# Fitting a minibinder around a methionine on an SRPBCC protein

A methionine sits on a helix of an SRPBCC domain-containing protein from Roseibium sp., offering its flexible, greasy side chain to a binder. Aspartates lie on one side of it, a histidine lies two turns along on the other, and strands and loops complete the site.

The target sequence: MTLEKSVSIAVTSNAVFNALTSPQEIVKHFPFEAVTSDCREDGEITFQGAVNGVPFTDYGRITRFEPGKAFAYRYWSTNHGTERRPENELEVRYEIVAGQDQTHLKVVQDRISSPDYFDMMNTAWDHLLGALKQNLESRS

The starting 64-residue minibinder: SEEEFKRELVEEVAEVLRELLERVKRRGGYDENLIEFIESLLEKIEDYNPEVIFEILKIISAFR

The two are predicted to dock like this:
Amino acid sequence: MTLEKSVSIAVTSNAVFNALTSPQEIVKHFPFEAVTSDCREDGEITFQGAVNGVPFTDYGRITRFEPGKAFAYRYWSTNHGTERRPENELEVRYEIVAGQDQTHLKVVQDRISSPDYFDMMNTAWDHLLGALKQNLESRS
Amino acid sequence: SEEEFKRELVEEVAEVLRELLERVKRRGGYDENLIEFIESLLEKIEDYNPEVIFEILKIISAFR
């Protein structure tokens, strides 16, 4: 199953790209406490956090890293209830298009095998993108 | 048991969601999209499998 969502954000395409790729930025907009990243295609990216004292780790490999244009990774999480194998990985792909007064951001989450996960994330992505928009637009 | 674990997880997450929903509704002038999101999760949480319920808790933990 594949999920697709879009949002328009009144900031530059580089600001959107940095918010999605910079470890210091990601923790401001997404539910992670720490991020490490090689910041390159074929590099590693790791997202870490804890929920009610229960730690989790998302292990990722960057598949696209195009400043101001595209960022994508394959990943697996300790909380997915599967073995860490390539066939159990999900994928997130961001496409960024600069407009006249706004930047258009599209997110695709791919390789979803659970209908429950799809149903939940279909709503969650709307909120995550809305929060990202609010955070970025509130900067001077 | 697995059934008991899921029941406890659902109860814990639903409580977190209700507390967050109450705070969001009371602070005024807030994003109605967040309210709708939390309400949709509460409607469906008993029907989700445990890994999805944990993912919900992970996602909402980043919001105030």

All structures and outcomes here were computed rather than measured, with each mutation's effect inferred from a prediction of the complex.

The starting binder laid its second and third helices, and the loop between them, across the target's Met120 and His127. Each variant was made from the best design so far, called the parent, and compared with it. Mutations always refer to the binder.

## The third helix

Val52→His changed a residue near the start of the third helix that rested against the target's Asp116, Tyr117 and Met120. Predicted affinity decreased. The variant could not be placed on the target with confidence, so its contacts are unknown, but a polar ring may be a poor substitute for an aliphatic group beside tyrosine and methionine.

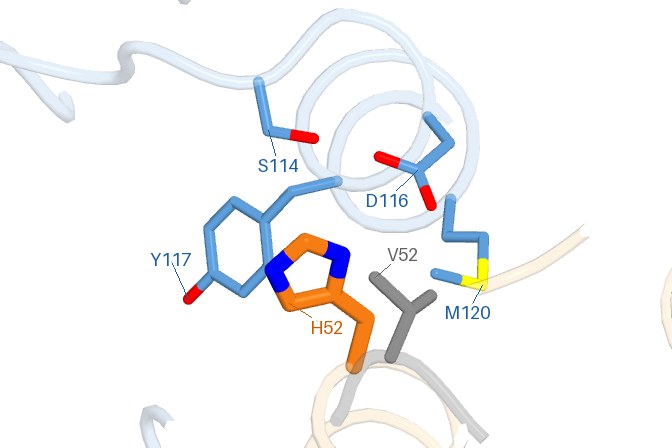
Val52→His near the target's Asp116, Tyr117 and Met120, with the old side chain in gray, the new one in orange and target residues in blue. These views use one predicted model apiece and draw its polar contacts as dashes; some don't hold up in repeat predictions, and the text doesn't count them.

Lys58→Ala trimmed a side chain that lay along the target's Val51 and Phe56, formed a salt bridge with its Asp58 and hydrogen-bonded to its Asn79. This was predicted to weaken binding greatly, and no reliable pose emerged. Lysine offers both a hydrocarbon stalk and a charged tip, and alanine probably could do the work of neither.

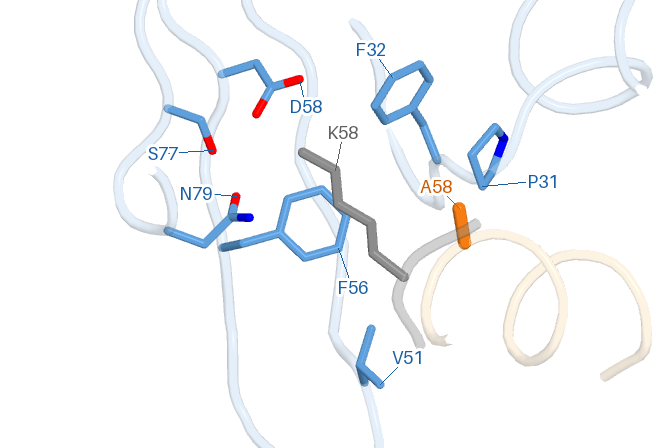
Lys58→Ala, laid onto the parent's pose, near the target's Val51, Phe56, Asp58 and Asn79.

Val52→Leu put a larger aliphatic residue where valine met the target's Asp116, Tyr117 and Met120. The predicted effect was neutral. Leucine kept the same partners, although the binder's Lys44, Tyr48 and Asn49 lost their polar links to the target's Asp119 and Asp116. The position seemed to accept extra hydrocarbon without profiting from it, and the parent stayed.

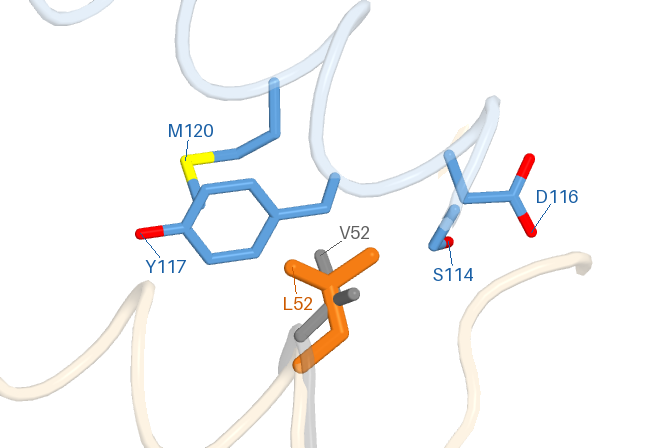
Val52→Leu beside the target's Asp116, Tyr117 and Met120.

Glu55→Tyr replaced an acid that hydrogen-bonded to the target's Asn79 and leaned on its Tyr117 and Met120. The variant ranked far lower, with no dependable pose. A rigid aromatic ring may have been unable to reproduce the hydrogen bond or to fit between the target's loop and helix.

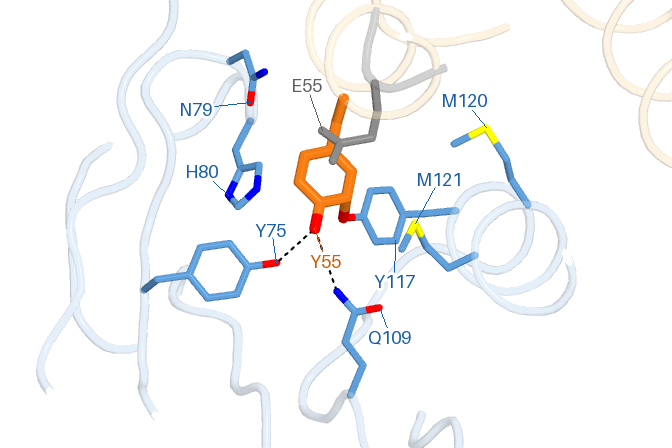
Glu55→Tyr among the target's Asn79, His80, Tyr117 and Met120.

Leu57→Gln made a polar residue of one that touched the target's Val51. Predicted affinity hardly moved, and leucine was retained. Glutamine still reached Val51, suggesting that this contact did not require a fully hydrophobic side chain.

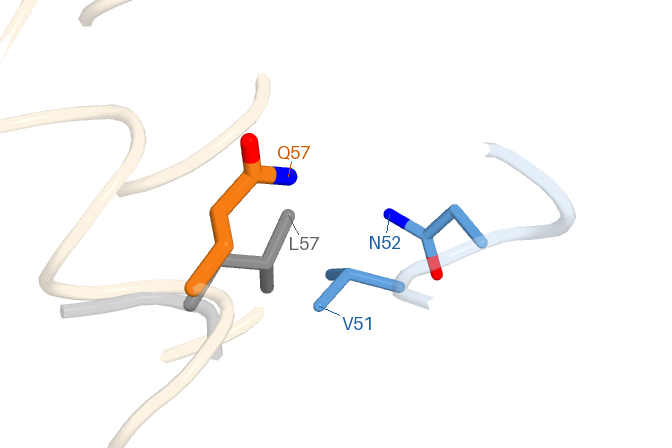
Leu57→Gln next to the target's Val51 and Asn52.

Phe63→Leu removed the ring from a residue at the end of the helix that packed against the target's His127 and Leu128. The predicted effect was positive, and this variant became the parent. Leucine held both contacts, while the binder's Lys58 now reached the target's Pro31 and its Ala62 reached the target's Phe30. A smaller hydrophobe may have let the helix settle closer.

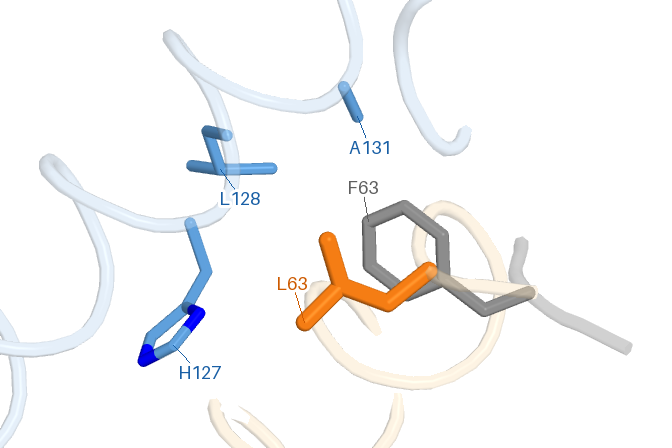
Phe63→Leu beside the target's His127, Leu128 and Ala131.

Ile59→Tyr altered a residue facing the target's Met120, Met121, Ala124 and Leu128. It was predicted to diminish binding. Tyrosine reached the target's Pro31 but left Ala124, and the hydrogen bond from the binder's Glu55 to the target's Asn79 disappeared, along with some nearby packing. The ring may have fitted this hydrophobic patch only by unsettling its neighbors.

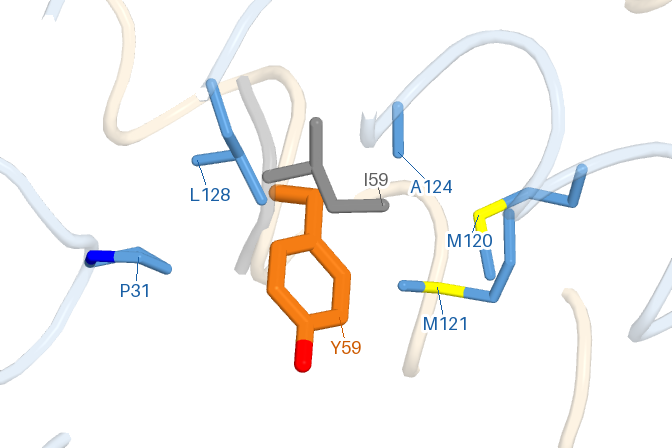
Ile59→Tyr among the target's Pro31, Met120, Met121, Ala124 and Leu128.

## The second helix and the binder's tail

Leu41→Met lengthened a side chain in the second helix that only grazed the target's Met120. Predicted affinity increased, and the mutation joined Leu63 in the parent. The new methionine packed against Met120, probably helped by its reach and flexibility. The binder's Asn33 also gained contact with the target's Asp126 and His127, including a hydrogen bond to the Asp126 backbone, though some packing by the binder's Phe37, Phe54 and Lys58 was lost.

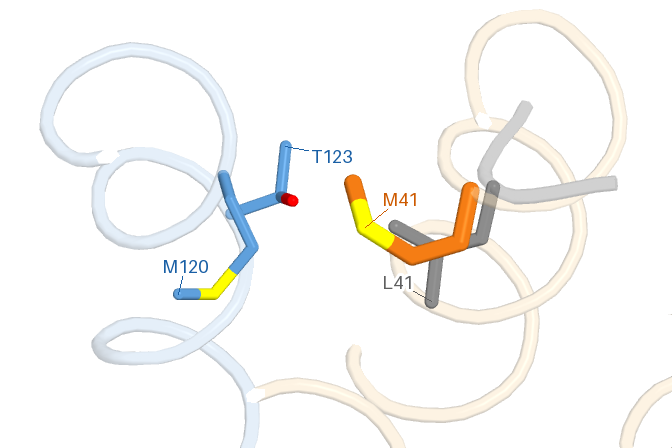
Leu41→Met near the target's Met120 and Thr123.

Leu34→Ile moved the branch point of a side chain lying against the target's His127. This was predicted to boost binding greatly, giving a new parent with Ile34, Met41 and Leu63. Isoleucine kept the histidine contact, and the binder's Asp31, in the preceding loop, now hydrogen-bonded to His127 and packed against it and the target's Gly130. Branching nearer the backbone may have helped that loop approach the target.

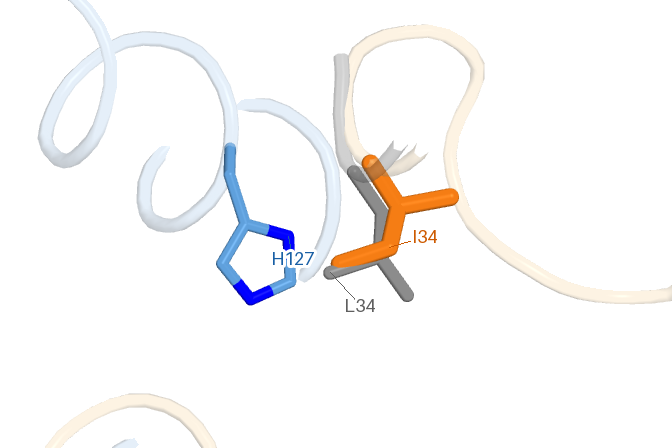
Leu34→Ile against the target's His127.

Arg64→Leu changed the binder's C-terminal residue, which hydrogen-bonded to the target's Asn52. The predicted effect was strongly negative. Leucine found no consistent partner, and the binder's Gly29 and Asp31 lost their hydrogen bonds to the target's Gln134 and His127, even as its Asn33 formed new ones with His127. The long, polar arginine may have tethered the tail, but the contacts do not explain the more distant rearrangement.

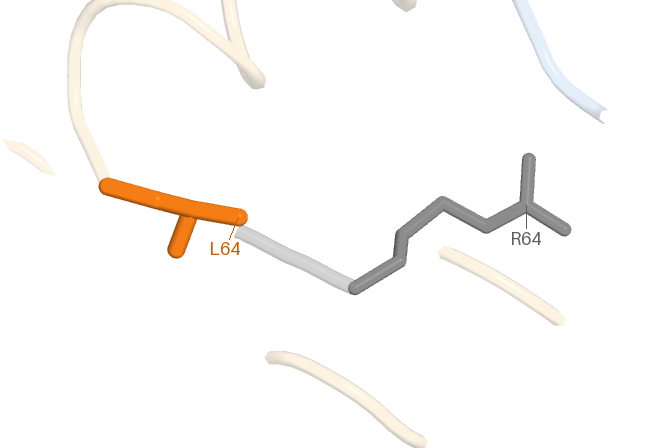
Arg64→Leu, with the old binder laid onto the new pose and no target residue close enough to be drawn.

Lys44→Phe exchanged a second-helix lysine, salt-bridged to the target's Asp119, for an aromatic residue. Predicted affinity fell sharply, and the binder's placement became uncertain. Phenylalanine has no charge to offer a carboxylate, which likely accounted for the loss.

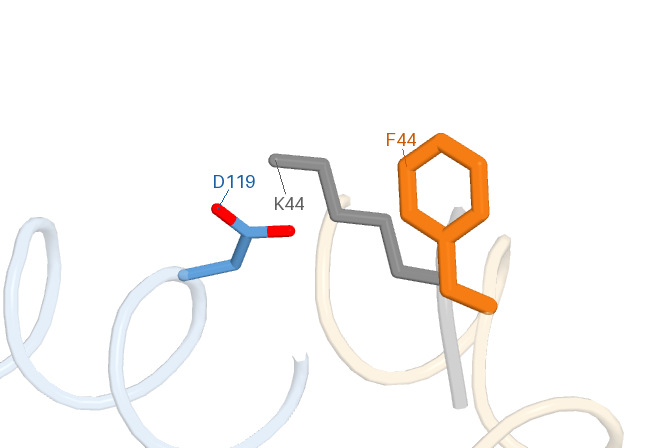
Lys44→Phe opposite the target's Asp119.

Phe37→Met swapped a ring resting on the target's Thr123, Ala124 and His127 for a flexible chain. The variant ranked far below the parent and yielded no trustworthy pose. Methionine is also hydrophobic, so the missing ingredient may have been the broad, flat face that covered this stretch of target helix.

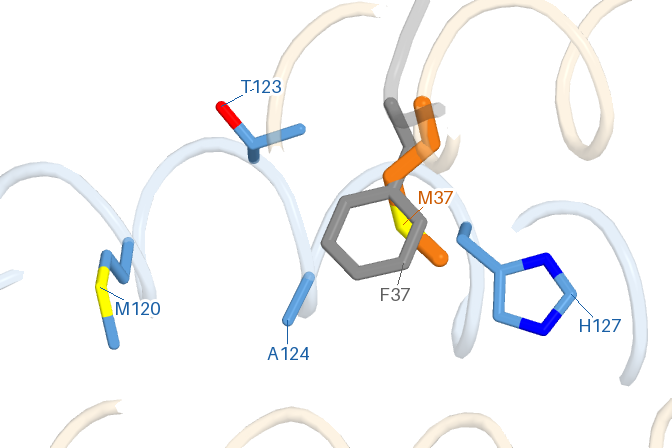
Phe37→Met near the target's Met120, Thr123, Ala124 and His127.

Lys44→Asn placed a short, neutral amide where lysine paired with the target's Asp119. This was predicted to weaken binding substantially. Asparagine made no lasting contact, the pose shifted, and the binder's Gly29 and Asp31 lost contacts with the target's Gln134, His127 and Ala131. Together with the phenylalanine result, this suggested a need for positive charge on a long side chain.

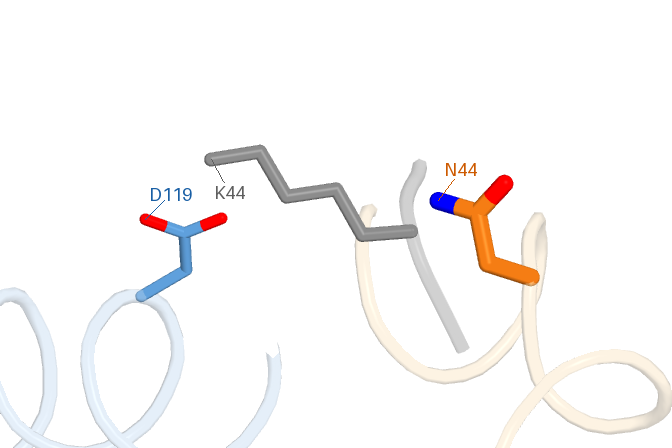
Lys44→Asn opposite the target's Asp119.

Phe37→Leu put a branched aliphatic group in place of the ring that covered the target's Thr123, Ala124 and His127. The predicted effect was heavily negative, and the complex could not be modelled with confidence. Neither leucine nor methionine had stood in for phenylalanine, pointing to the ring's size and shape as the likely requirement.

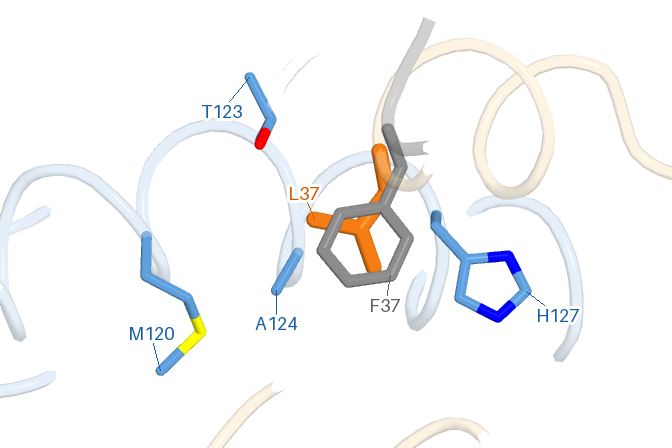
Phe37→Leu, laid onto the parent's pose, near the target's Thr123, Ala124 and His127.

## Contacts along the target's helix and neighboring strands

Leu57→Phe enlarged the third-helix residue touching the target's Val51. The variant ranked about level with the parent and was not carried forward. The ring kept Val51 and added the target's Asn52. Since glutamine had also made little difference, this position probably lay at a forgiving edge of the interface.

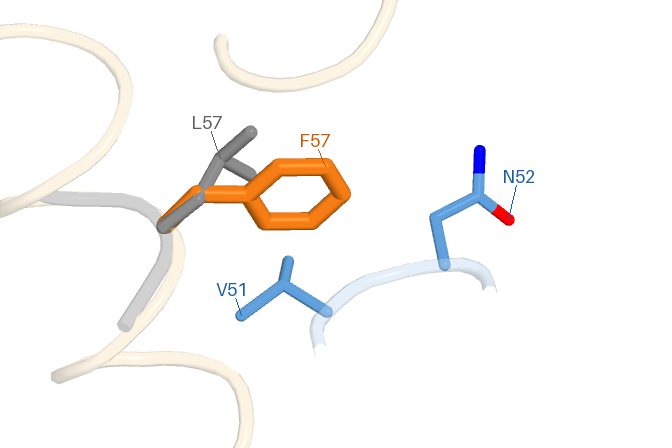
Leu57→Phe next to the target's Val51 and Asn52.

Ile59→Val shortened a side chain that, in the current parent, only brushed the target's Pro31, Met120, Met121, Ala124, His127 and Leu128. Predicted affinity decreased. Valine packed against Ala124 and Leu128, but the binder's Gly29 and Asp31 lost their hydrogen bonds to the target's Gln134 and His127, and its Asn33 took over those partners. Even light contacts may have helped set the spacing between the proteins.

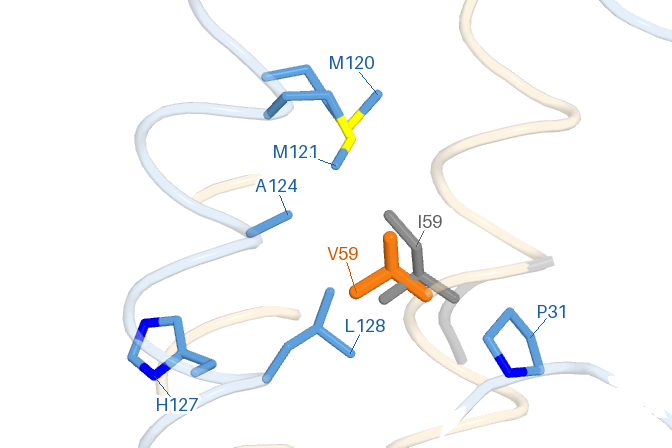
Ile59→Val among the target's Pro31, Met120, Met121, Ala124, His127 and Leu128.

Ile34→His introduced an imidazole where isoleucine lay against the target's His127. It was predicted to diminish binding severely. The new histidine hydrogen-bonded to His127 and packed against it and the target's Ala131, yet the binder's Asp31 lost its hold on His127, and its Gly29 let go of the target's Gln134. The direct hydrogen bond apparently could not repay the disruption to the loop.

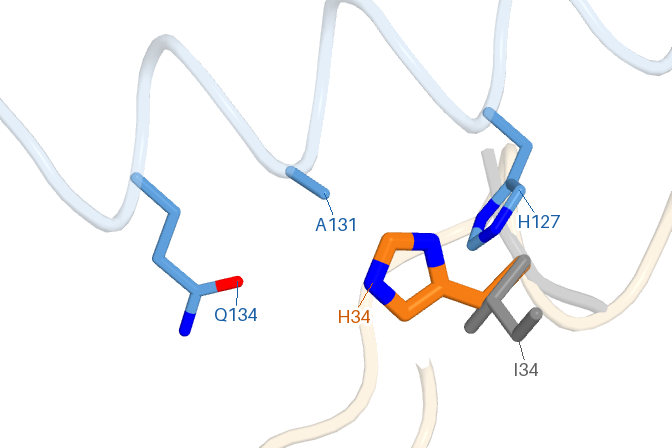
Ile34→His beside the target's His127, Ala131 and Gln134.

Ile59→Trp set the largest side chain where isoleucine lightly met the target's Pro31 and the helix from Met120 to Leu128. The variant ranked lower. Tryptophan packed widely across that patch and made a backbone hydrogen bond with the target's His127, and further contacts appeared elsewhere, but the binder's Asp31 came away from His127 and Ala131. With tyrosine, valine and tryptophan all ranking below isoleucine, an intermediate size seemed to disturb the surrounding contacts least.

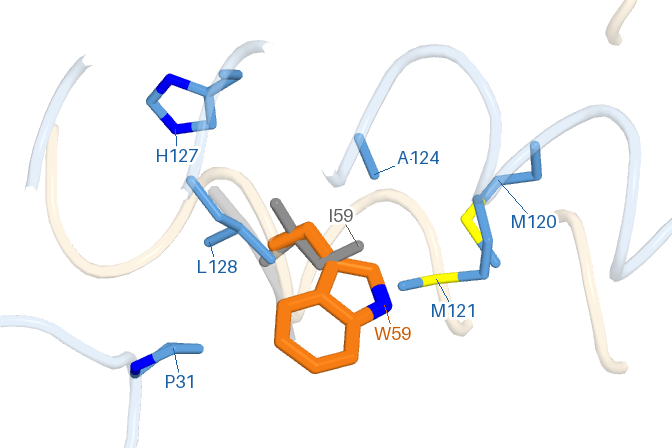
Ile59→Trp among the target's Pro31, Met120, Met121, Ala124, His127 and Leu128.

Asn49→Thr changed a residue in the loop between the second and third helices that made a backbone hydrogen bond with the target's Asp116. Predicted affinity was essentially unchanged, and asparagine stayed. Threonine kept the bond, as might be expected when a contact runs through the main chain.

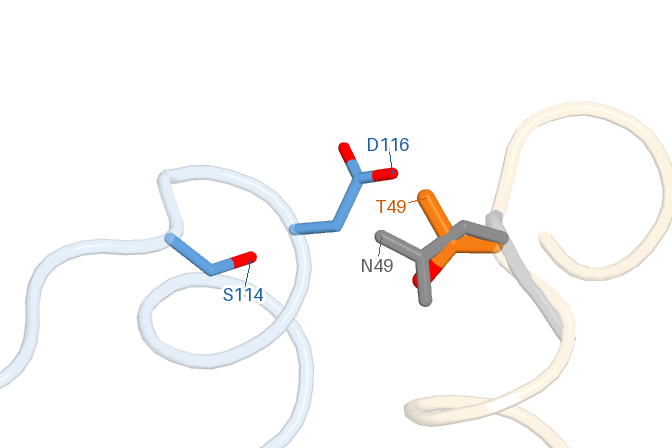
Asn49→Thr near the target's Ser114 and Asp116.

## The assembled interface

The best design carried Leu34→Ile/Leu41→Met/Phe63→Leu. It ranked far higher than the starting binder, and its interface was predicted with confidence.

Its sequence: SEEEFKRELVEEVAEVLRELLERVKRRGGYDENIIEFIESMLEKIEDYNPEVIFEILKIISALR

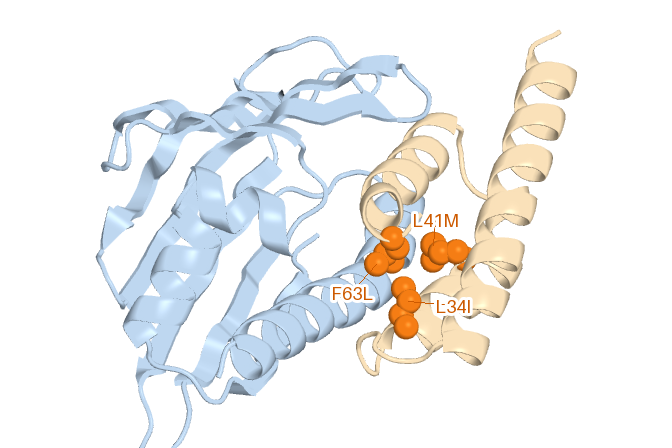
The whole final complex, with the target in pale blue, the binder in pale orange and the side chains that differ from the start as orange spheres.

The predictions favor hydrophobic cover along the target's helix, with shapes matched closely to each spot. On the binder, that means methionine at 41 and valine or leucine at 52 against Met120, phenylalanine at 37 over Thr123, Ala124 and His127, and isoleucine at 34 beside His127. Isoleucine is preferred at 59, and leucine over phenylalanine at 63.

Around that core, they favor long polar side chains: the binder's Lys44 for the target's Asp119, Lys58 for its Asp58 and Asn79, Glu55 for its Asn79, and Arg64 for its Asn52. Binder positions 49 and 57 appear to leave some freedom.

The changes to avoid, by these predictions, are removing those charged side chains, giving up the ring at 37, putting histidine at 34 or 52, and shrinking 59 or making it aromatic. The binder's Gly29 and Asp31 also seem worth keeping close to the target's Gln134 and His127, since several variants that gained contacts while loosening this loop ranked lower.